# Editing a nanobody against a bacterial glycosyltransferase 2-like domain-containing protein

Target sequence: MRVGLVEPKISIIIPVYNVERYLRECLDSVVNQTLKDIEIICVNDGSTDGSPSILKDYASQDDRIVVINKKS

Starting nanobody, numbered sequentially along its chain: QVQLVETGGGSVQAGDSLTLSCAASERIESLLRIGWYRQVPGKEREPVAALNIKKGRTNYADSVEGRFTISRDNAKNTMYLRMSSLKPEDTAVYYCAAAVLTETLRLEYYWGQGTQVTVSS

In silico complex, binder last:
Amino acid sequence: MRVGLVEPKISIIIPVYNVERYLRECLDSVVNQTLKDIEIICVNDGSTDGSPSILKDYASQDDRIVVINKKS
Amino acid sequence: QVQLVETGGGSVQAGDSLTLSCAASERIESLLRIGWYRQVPGKEREPVAALNIKKGRTNYADSVEGRFTISRDNAKNTMYLRMSSLKPEDTAVYYCAAAVLTETLRLEYYWGQGTQVTVSS
């Protein structure tokens, strides 16, 4: 069964706030793990640094990554 | 708490078309995903089709690809499953399901009551 159906095997939820220095390494670790049937939900809690741009870039390259931008 | 109500099930003949509706108590735009599962008695329910709301993408089970189409009408808070070229093996109870991320970052899943689709040869 393809990624994107309602109940994937595992959902990873990553809260993001002003973590541009670490975010790429974190996302690389998650996207490259051996279990491929996952969803990755990144919740941007109003970051003011480069975090939102990094999230956008990763989500454009990996259909498993969903970005949610919260208003603070 | 999201409530989902399926309608449109019924009995049809092989080769016919049928459209299911799923009315949601929340705006479709606020969901992560919404889609359809089906279950034959004695078997595990299986995914059929889904809309990833945030990605704007649709996915289908291999067994229905090319025959079934998922769509939505945001103004009516309703998702649809248009089923064409129906086969007896499509006979099942069809469930609408949705995934929501709560304000406390919990992932919650909601299901409708199901609607029966029966396809006779």

Every structure and every effect on binding described here is computed rather than measured.

## Mutant 1

Problem: How does K54Y+R57Y+L105S compare with the starting nanobody, the first incumbent?

Solution: It is predicted to impair binding. In CDR2, Y54 keeps target V66 and adds I68, but Y57 gives up the salt bridge to target D63. In CDR3, small, polar S105 only grazes target V43, where leucine packed. These losses may outweigh the gains, which include a backbone hydrogen bond from binder E103 to target K70.

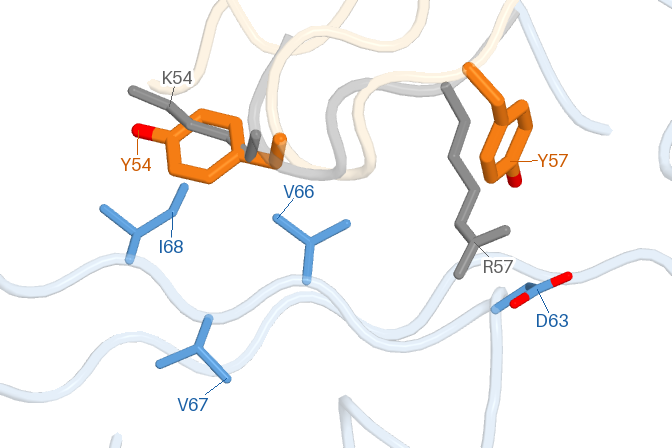
K54Y+R57Y beside target D63, V66 and I68, with old side chains gray, new ones orange and target residues blue. Each close-up shows one of several predicted models, with close polar atoms joined by dashes; the text follows the consensus of the predictions, so the two can differ.

## Mutant 2

Problem: What does L101Y+L105S do in CDR3?

Solution: The pair is predicted to impair binding. Y101 retains target I13 and I68 and reaches V43, while binder Y37 gains a hydrogen bond to the target V6 backbone. S105, however, leaves V43. Withdrawing leucine from this hydrophobic strand surface is a plausible cost, though neither edit is tested alone.

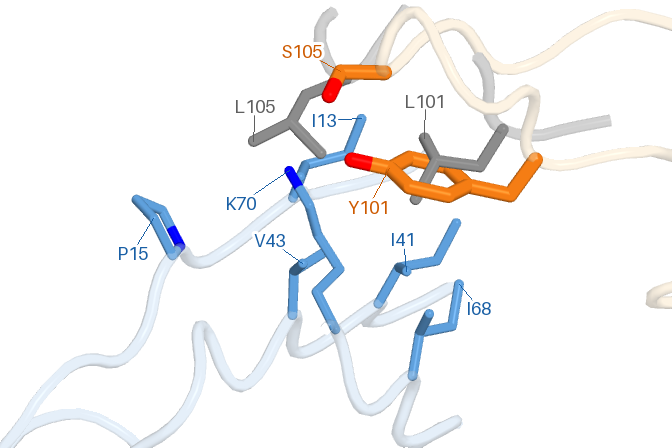
L101Y+L105S near target I13, V43, I68 and K70.

## Mutant 3

Problem: R33I+N59D+L105V changes each CDR. What follows?

Solution: Predicted binding is severely impaired, and no reliable bound arrangement emerges. The incumbent's R33, in CDR1, hydrogen-bonds to the backbone of target L5 and V6 and forms a salt bridge with E39. An isoleucine side chain can do neither, making R33I the leading suspect.

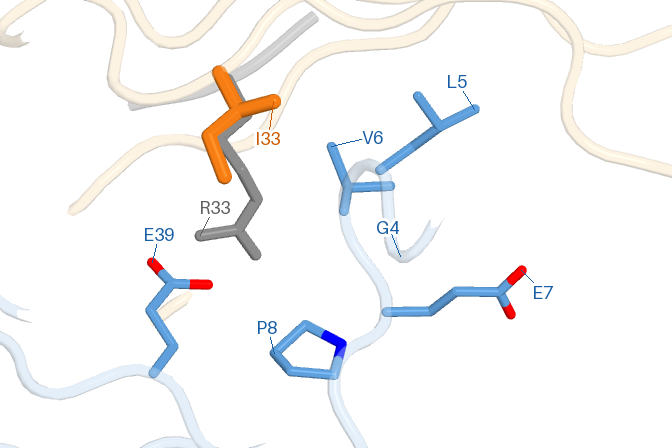
R33I with target L5, V6, P8 and E39.

## Mutant 4

Problem: How does K55F+L105V fare?

Solution: These edits are predicted to impair binding, and the nanobody's placement becomes uncertain. K55 in CDR2 normally donates hydrogen bonds to the backbone of target A59 and I65. Phenylalanine's ring has no such donor, which may explain the decline, although shortening binder L105 beside target V43 could contribute.

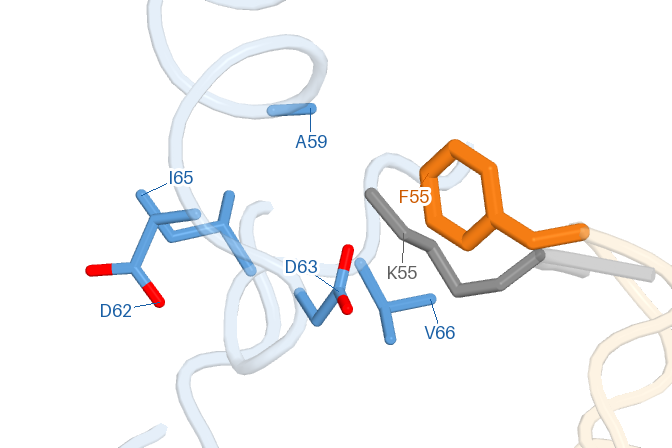
K55F laid onto the incumbent's pose, near target A59, D63 and I65.

## Mutant 5

Problem: R57G+Y109R removes an arginine from CDR2 and adds one to CDR3. What is the net effect?

Solution: Predicted binding is about unchanged, so the incumbent stays. G57 loses the salt bridge to target D63, while R109 replaces tyrosine's packing against target V6 and E7 with a salt bridge to E7. The charge pairs may offset each other, though surrounding contacts also shift.

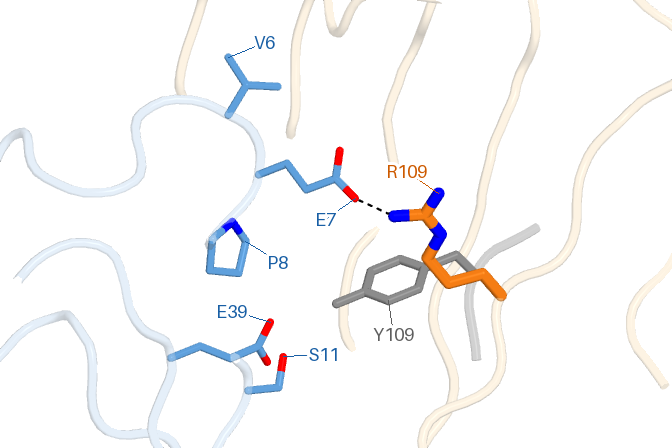
Y109R beside target V6, E7 and P8.

## Mutant 6

Problem: What happens with N59R+L105V?

Solution: Binding is predicted to stay much the same, and neither edit is kept. R59 in CDR2 rests against target V6, which asparagine only brushed, while binder Y37 loses that contact. V105 loosens its hold on target V43. Valine thus seems tolerable here, at least alongside R59.

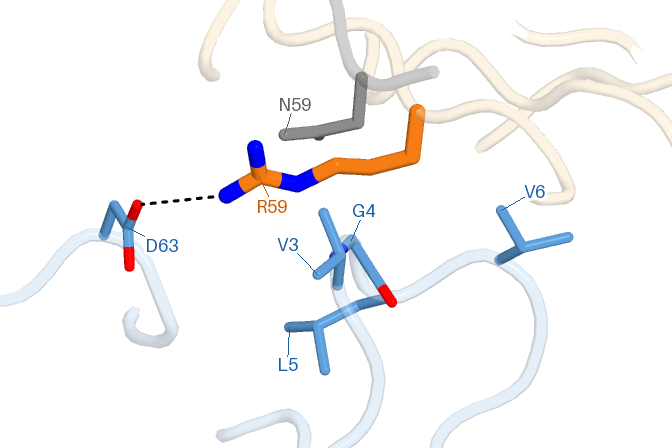
N59R near target V3, L5 and V6.

## Mutant 7

Problem: What results from R33G+I34Y+L101F, in CDR1 and CDR3?

Solution: The combination is predicted to impair binding greatly, leaving no dependable model of the complex. Glycine removes the side chain that engages the target's L5–V6 backbone and E39, echoing mutant 3. The new rings, at positions formerly near target V6, I13 and I68, might also fit poorly.

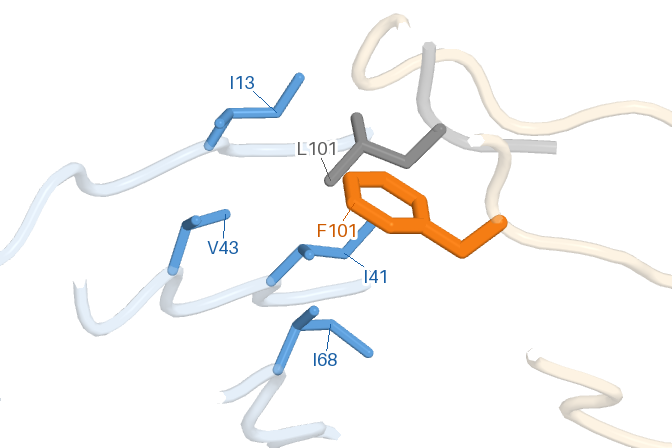
L101F among target I13, I41, V43 and I68.

## Mutant 8

Problem: L32G+L107Q replaces leucines in CDR1 and CDR3. How does the design respond?

Solution: A large impairment of binding is predicted, with the docking unresolved. In the incumbent, L32 lies against target I68 and L107 against target I41. Glycine offers no side chain and glutamine a polar one, so these strand isoleucines probably lose their hydrophobic cover.

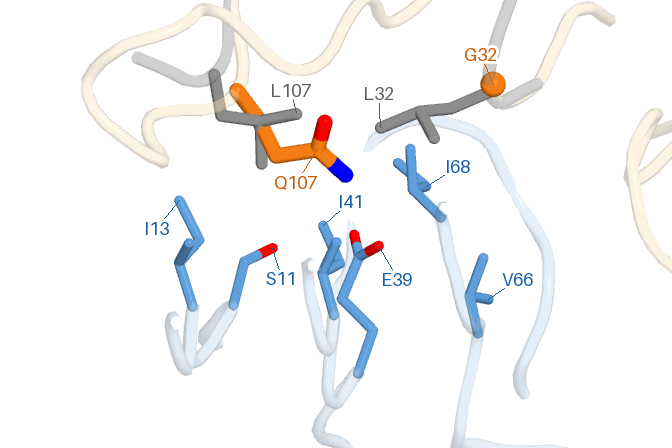
L32G+L107Q superimposed on the incumbent's pose, near target I41 and I68.

## Mutant 9

Problem: Where does L32Y+R33P+N59S stand against the incumbent?

Solution: It is predicted to impair binding sharply, and the nanobody cannot be placed with confidence. Proline lacks arginine's charge and hydrogen-bond donors and may distort CDR1. Losing the links to target L5, V6 and E39 is again a likely cause, though the accompanying edits cannot be cleared.

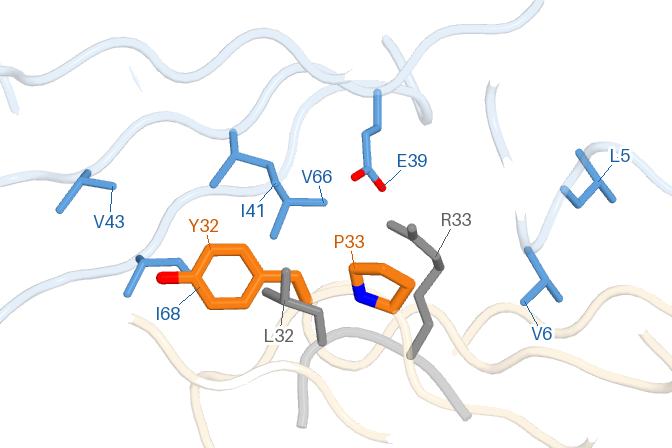
L32Y+R33P with target L5, V6, E39 and I68.

## Mutant 10

Problem: What does K54V+Y109R do?

Solution: It is predicted to improve binding and becomes the incumbent. V54 preserves contact with target V66 using a compact hydrophobic side chain, and R109 again pairs with target E7. Binder N59 gains packing against target V6 as Y37 loses it. Unlike mutant 5, this design adds the E7 salt bridge while retaining a side chain at binder position 57, which may explain the difference, as may V54.

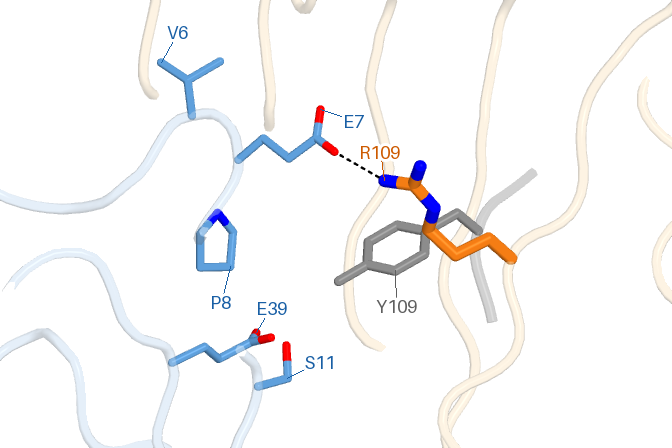
Y109R with target V6, E7 and E39.

## Mutant 11

Problem: How does L107F+R109E in CDR3 affect the new incumbent?

Solution: Predicted binding is heavily impaired, with no trustworthy pose. Glutamate puts a negative charge where arginine paired with target E7, probably turning attraction into repulsion. Phenylalanine may also crowd the spot where binder L107 lightly meets target S11, I13, E39 and I41.

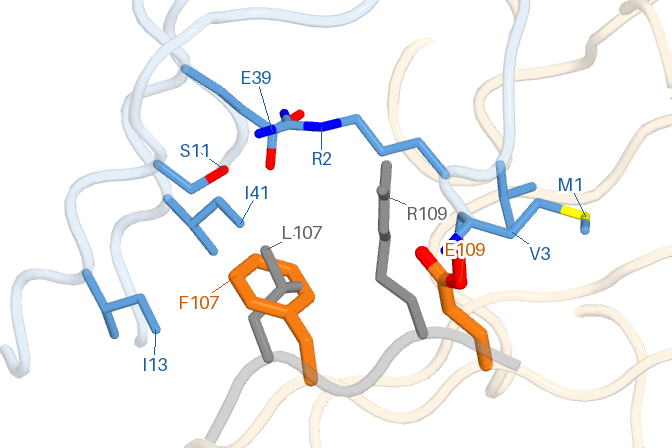
L107F+R109E with target S11, I13, E39 and I41.

## Mutant 12

Problem: What is the effect of L31F+R57I?

Solution: The pair is predicted to improve binding, and both edits carry forward. Binder position 31 in CDR1 has no lasting target contact before or after. I57 still lies against target D63 but forms no salt bridge. The contacts do not explain the gain, though they suggest that this bridge is dispensable.

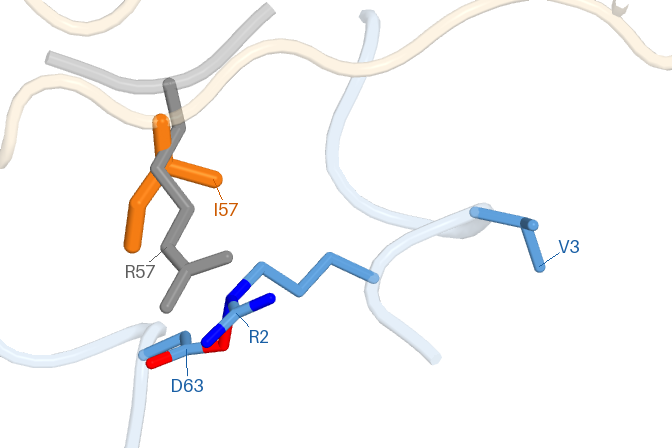
R57I beside target R2, V3 and D63.

## Mutant 13

Problem: L32V+N52I puts branched side chains into CDR1 and CDR2. What follows?

Solution: Binding is predicted to improve, making this the incumbent. V32 keeps the contact with target I41 that leucine has by this stage, and I52, like asparagine, only skims target V66. Binder L107 now settles against I41 too. A snugger hydrophobic fit over the strands is plausible, but the credit cannot be divided.

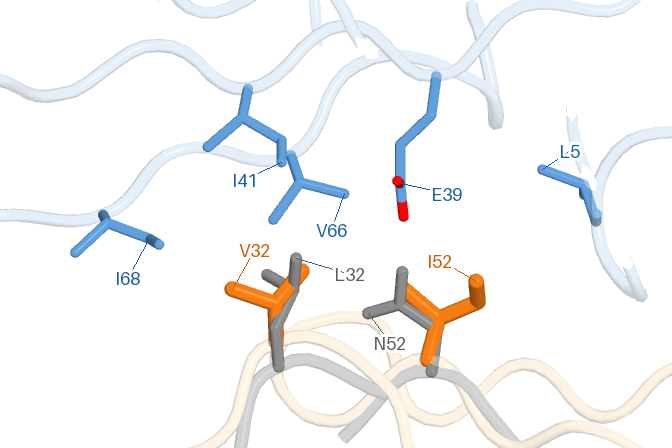
L32V+N52I near target I41, V66 and I68.

## Mutant 14

Problem: How does N59I+L107P compare?

Solution: It is predicted to impair binding strongly. I59 preserves packing against target L5 and V6, and binder R33 gains a hydrogen bond to the V6 backbone. P107, however, shifts from target I41 to I13. Lost I41 packing and proline's constraint on the CDR3 backbone are the likelier causes.

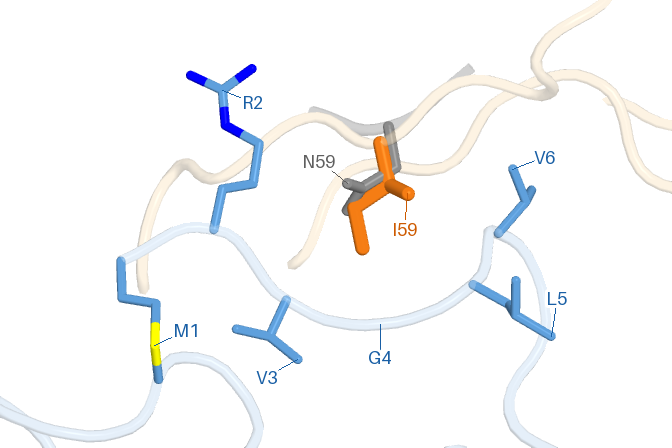
N59I beside target G4, L5 and V6.

## Mutant 15

Problem: What comes of V54L+L101T+L105R?

Solution: Together they are predicted to impair binding. L54 still meets target V66, and T101 switches from target I13 to I68. R105 exchanges packing against target P15 and V43 for a salt bridge with D45, close to the target's positive K70. Binder K55 also loses contacts with target D62 and V66. The new bridge apparently cannot repay the lost contacts and nearby repulsion.

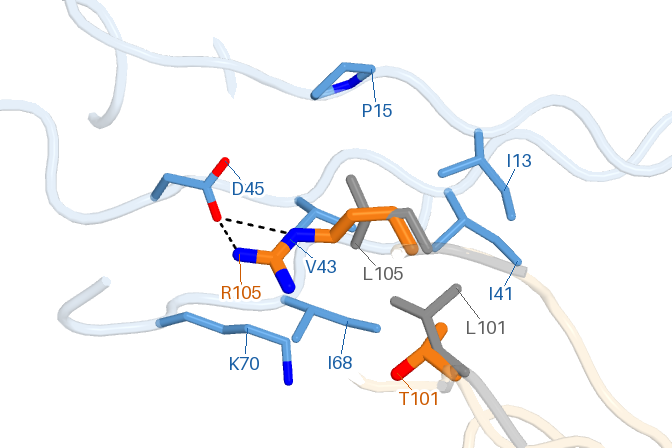
L101T+L105R among target I13, V43, D45 and K70.

## Mutant 16

Problem: V54K+K55R+I57R makes CDR2 more positive. What happens?

Solution: Little change in binding is predicted, so the incumbent remains. K54 touches target V66 as valine does, and R57 restores the salt bridge to target D63. R55 keeps hydrogen bonds to the backbone of target A59 and I65 but loses that to D62. These effects may cancel, or each may be small.

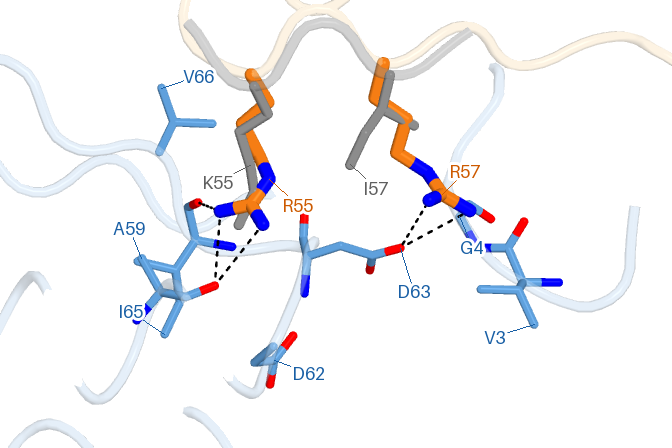
K55R+I57R near target A59, D62, D63 and I65.

## Mutant 17

Problem: What do the conservative edits I57V+L105I do?

Solution: They are predicted to impair binding. The shorter V57 loses steady contact with target D63. I105 gives up leucine's packing against target P15 and V43, while binder L101 moves from target I13 to I68. Length and branching appear to matter even when hydrophobic character is preserved.

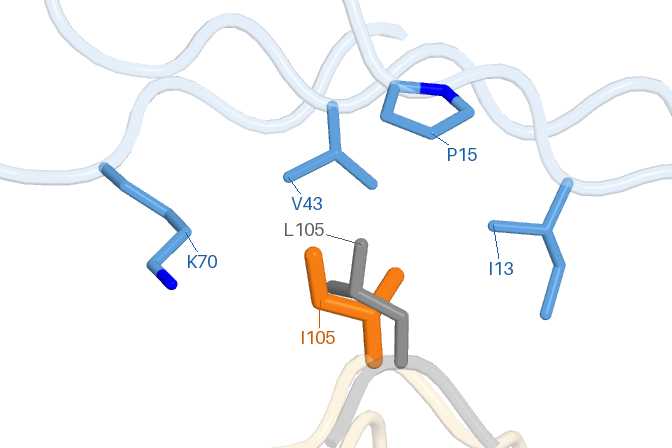
L105I with target I13, P15, V43 and K70.

## Mutant 18

Problem: How does G56D+N59F+A99N, in CDR2 and CDR3, fare?

Solution: This mutant is predicted to improve binding and replaces the incumbent. F59 retains target L5 and V6 and also reaches D63, spanning separate loops. Binder R33 gains hydrogen bonds to the L5 and V6 backbone, although binder V54 and K55 lose some packing. Positions 56 and 99 stay clear of the target, so the broad ring is the likeliest contributor, though it is not tested alone.

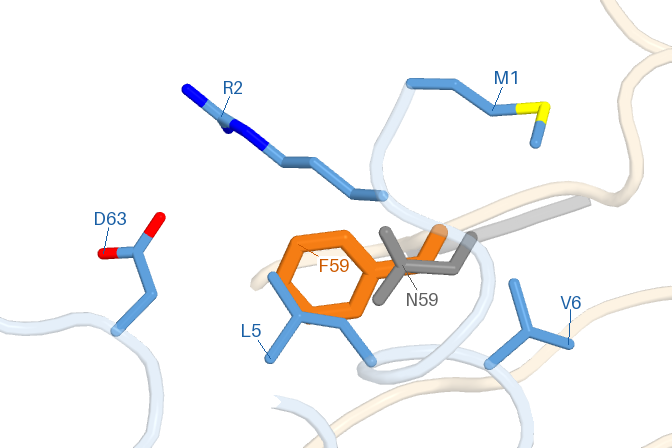
N59F with target L5, V6 and D63.

## Mutant 19

Problem: What is the outcome of R33M+L105F+L107V?

Solution: Binding is predicted to be severely impaired, and no convincing complex forms. Methionine is long but lacks arginine's charge for target E39 and its donors for the target backbone. The CDR3 edits may additionally disturb packing against target P15, V43 and I41.

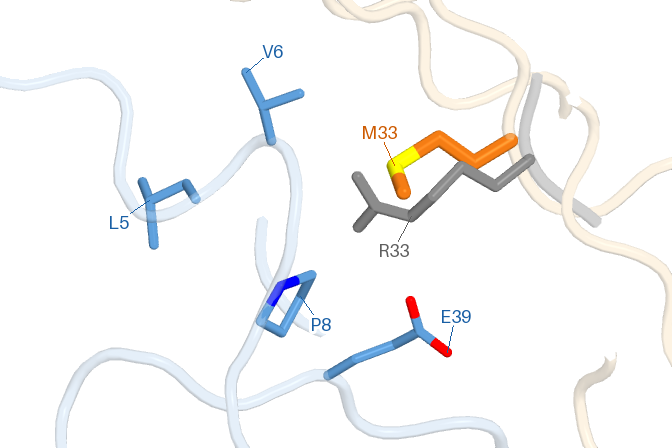
R33M near target L5, V6, P8 and E39.

## What this target wants

The best design is mutant 18, which carries L31F+L32V+N52I+K54V+G56D+R57I+N59F+A99N+Y109R. Its interface is confidently modelled, and its predicted binding is far better than the starting nanobody's.

Final sequence: QVQLVETGGGSVQAGDSLTLSCAASERIESFVRIGWYRQVPGKEREPVAALIIVKDITFYADSVEGRFTISRDNAKNTMYLRMSSLKPEDTAVYYCAANVLTETLRLERYWGQGTQVTVSS

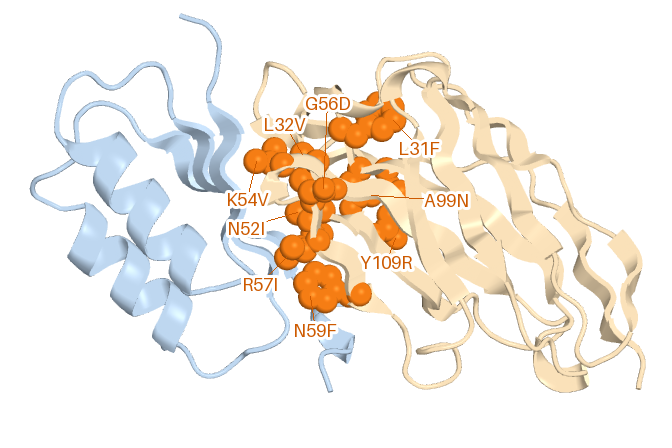
The final complex, with the target pale blue, the binder pale orange and side chains that differ from the start as orange spheres.

The predictions favor positive side chains facing the target's acidic residues and exposed backbone. Binder R33 engages target L5, V6 and E39, binder K55 the backbone of target A59, D62 and I65, and binder R109 target E7.

They also favor well-fitted hydrophobic groups: binder V32 and L107 against target I41, I52 against target V66, and L105 against target P15 and V43. Binder I57 and F59 cover target D63 without needing a salt bridge, with F59 extending to target L5 and V6.

Because the edits come in groups, individual costs remain inferences. Even so, the predictions argue against replacing binder R33 or L107, removing the hydrogen-bond donor at 55, making 109 acidic, or putting a polar or charged side chain at 105.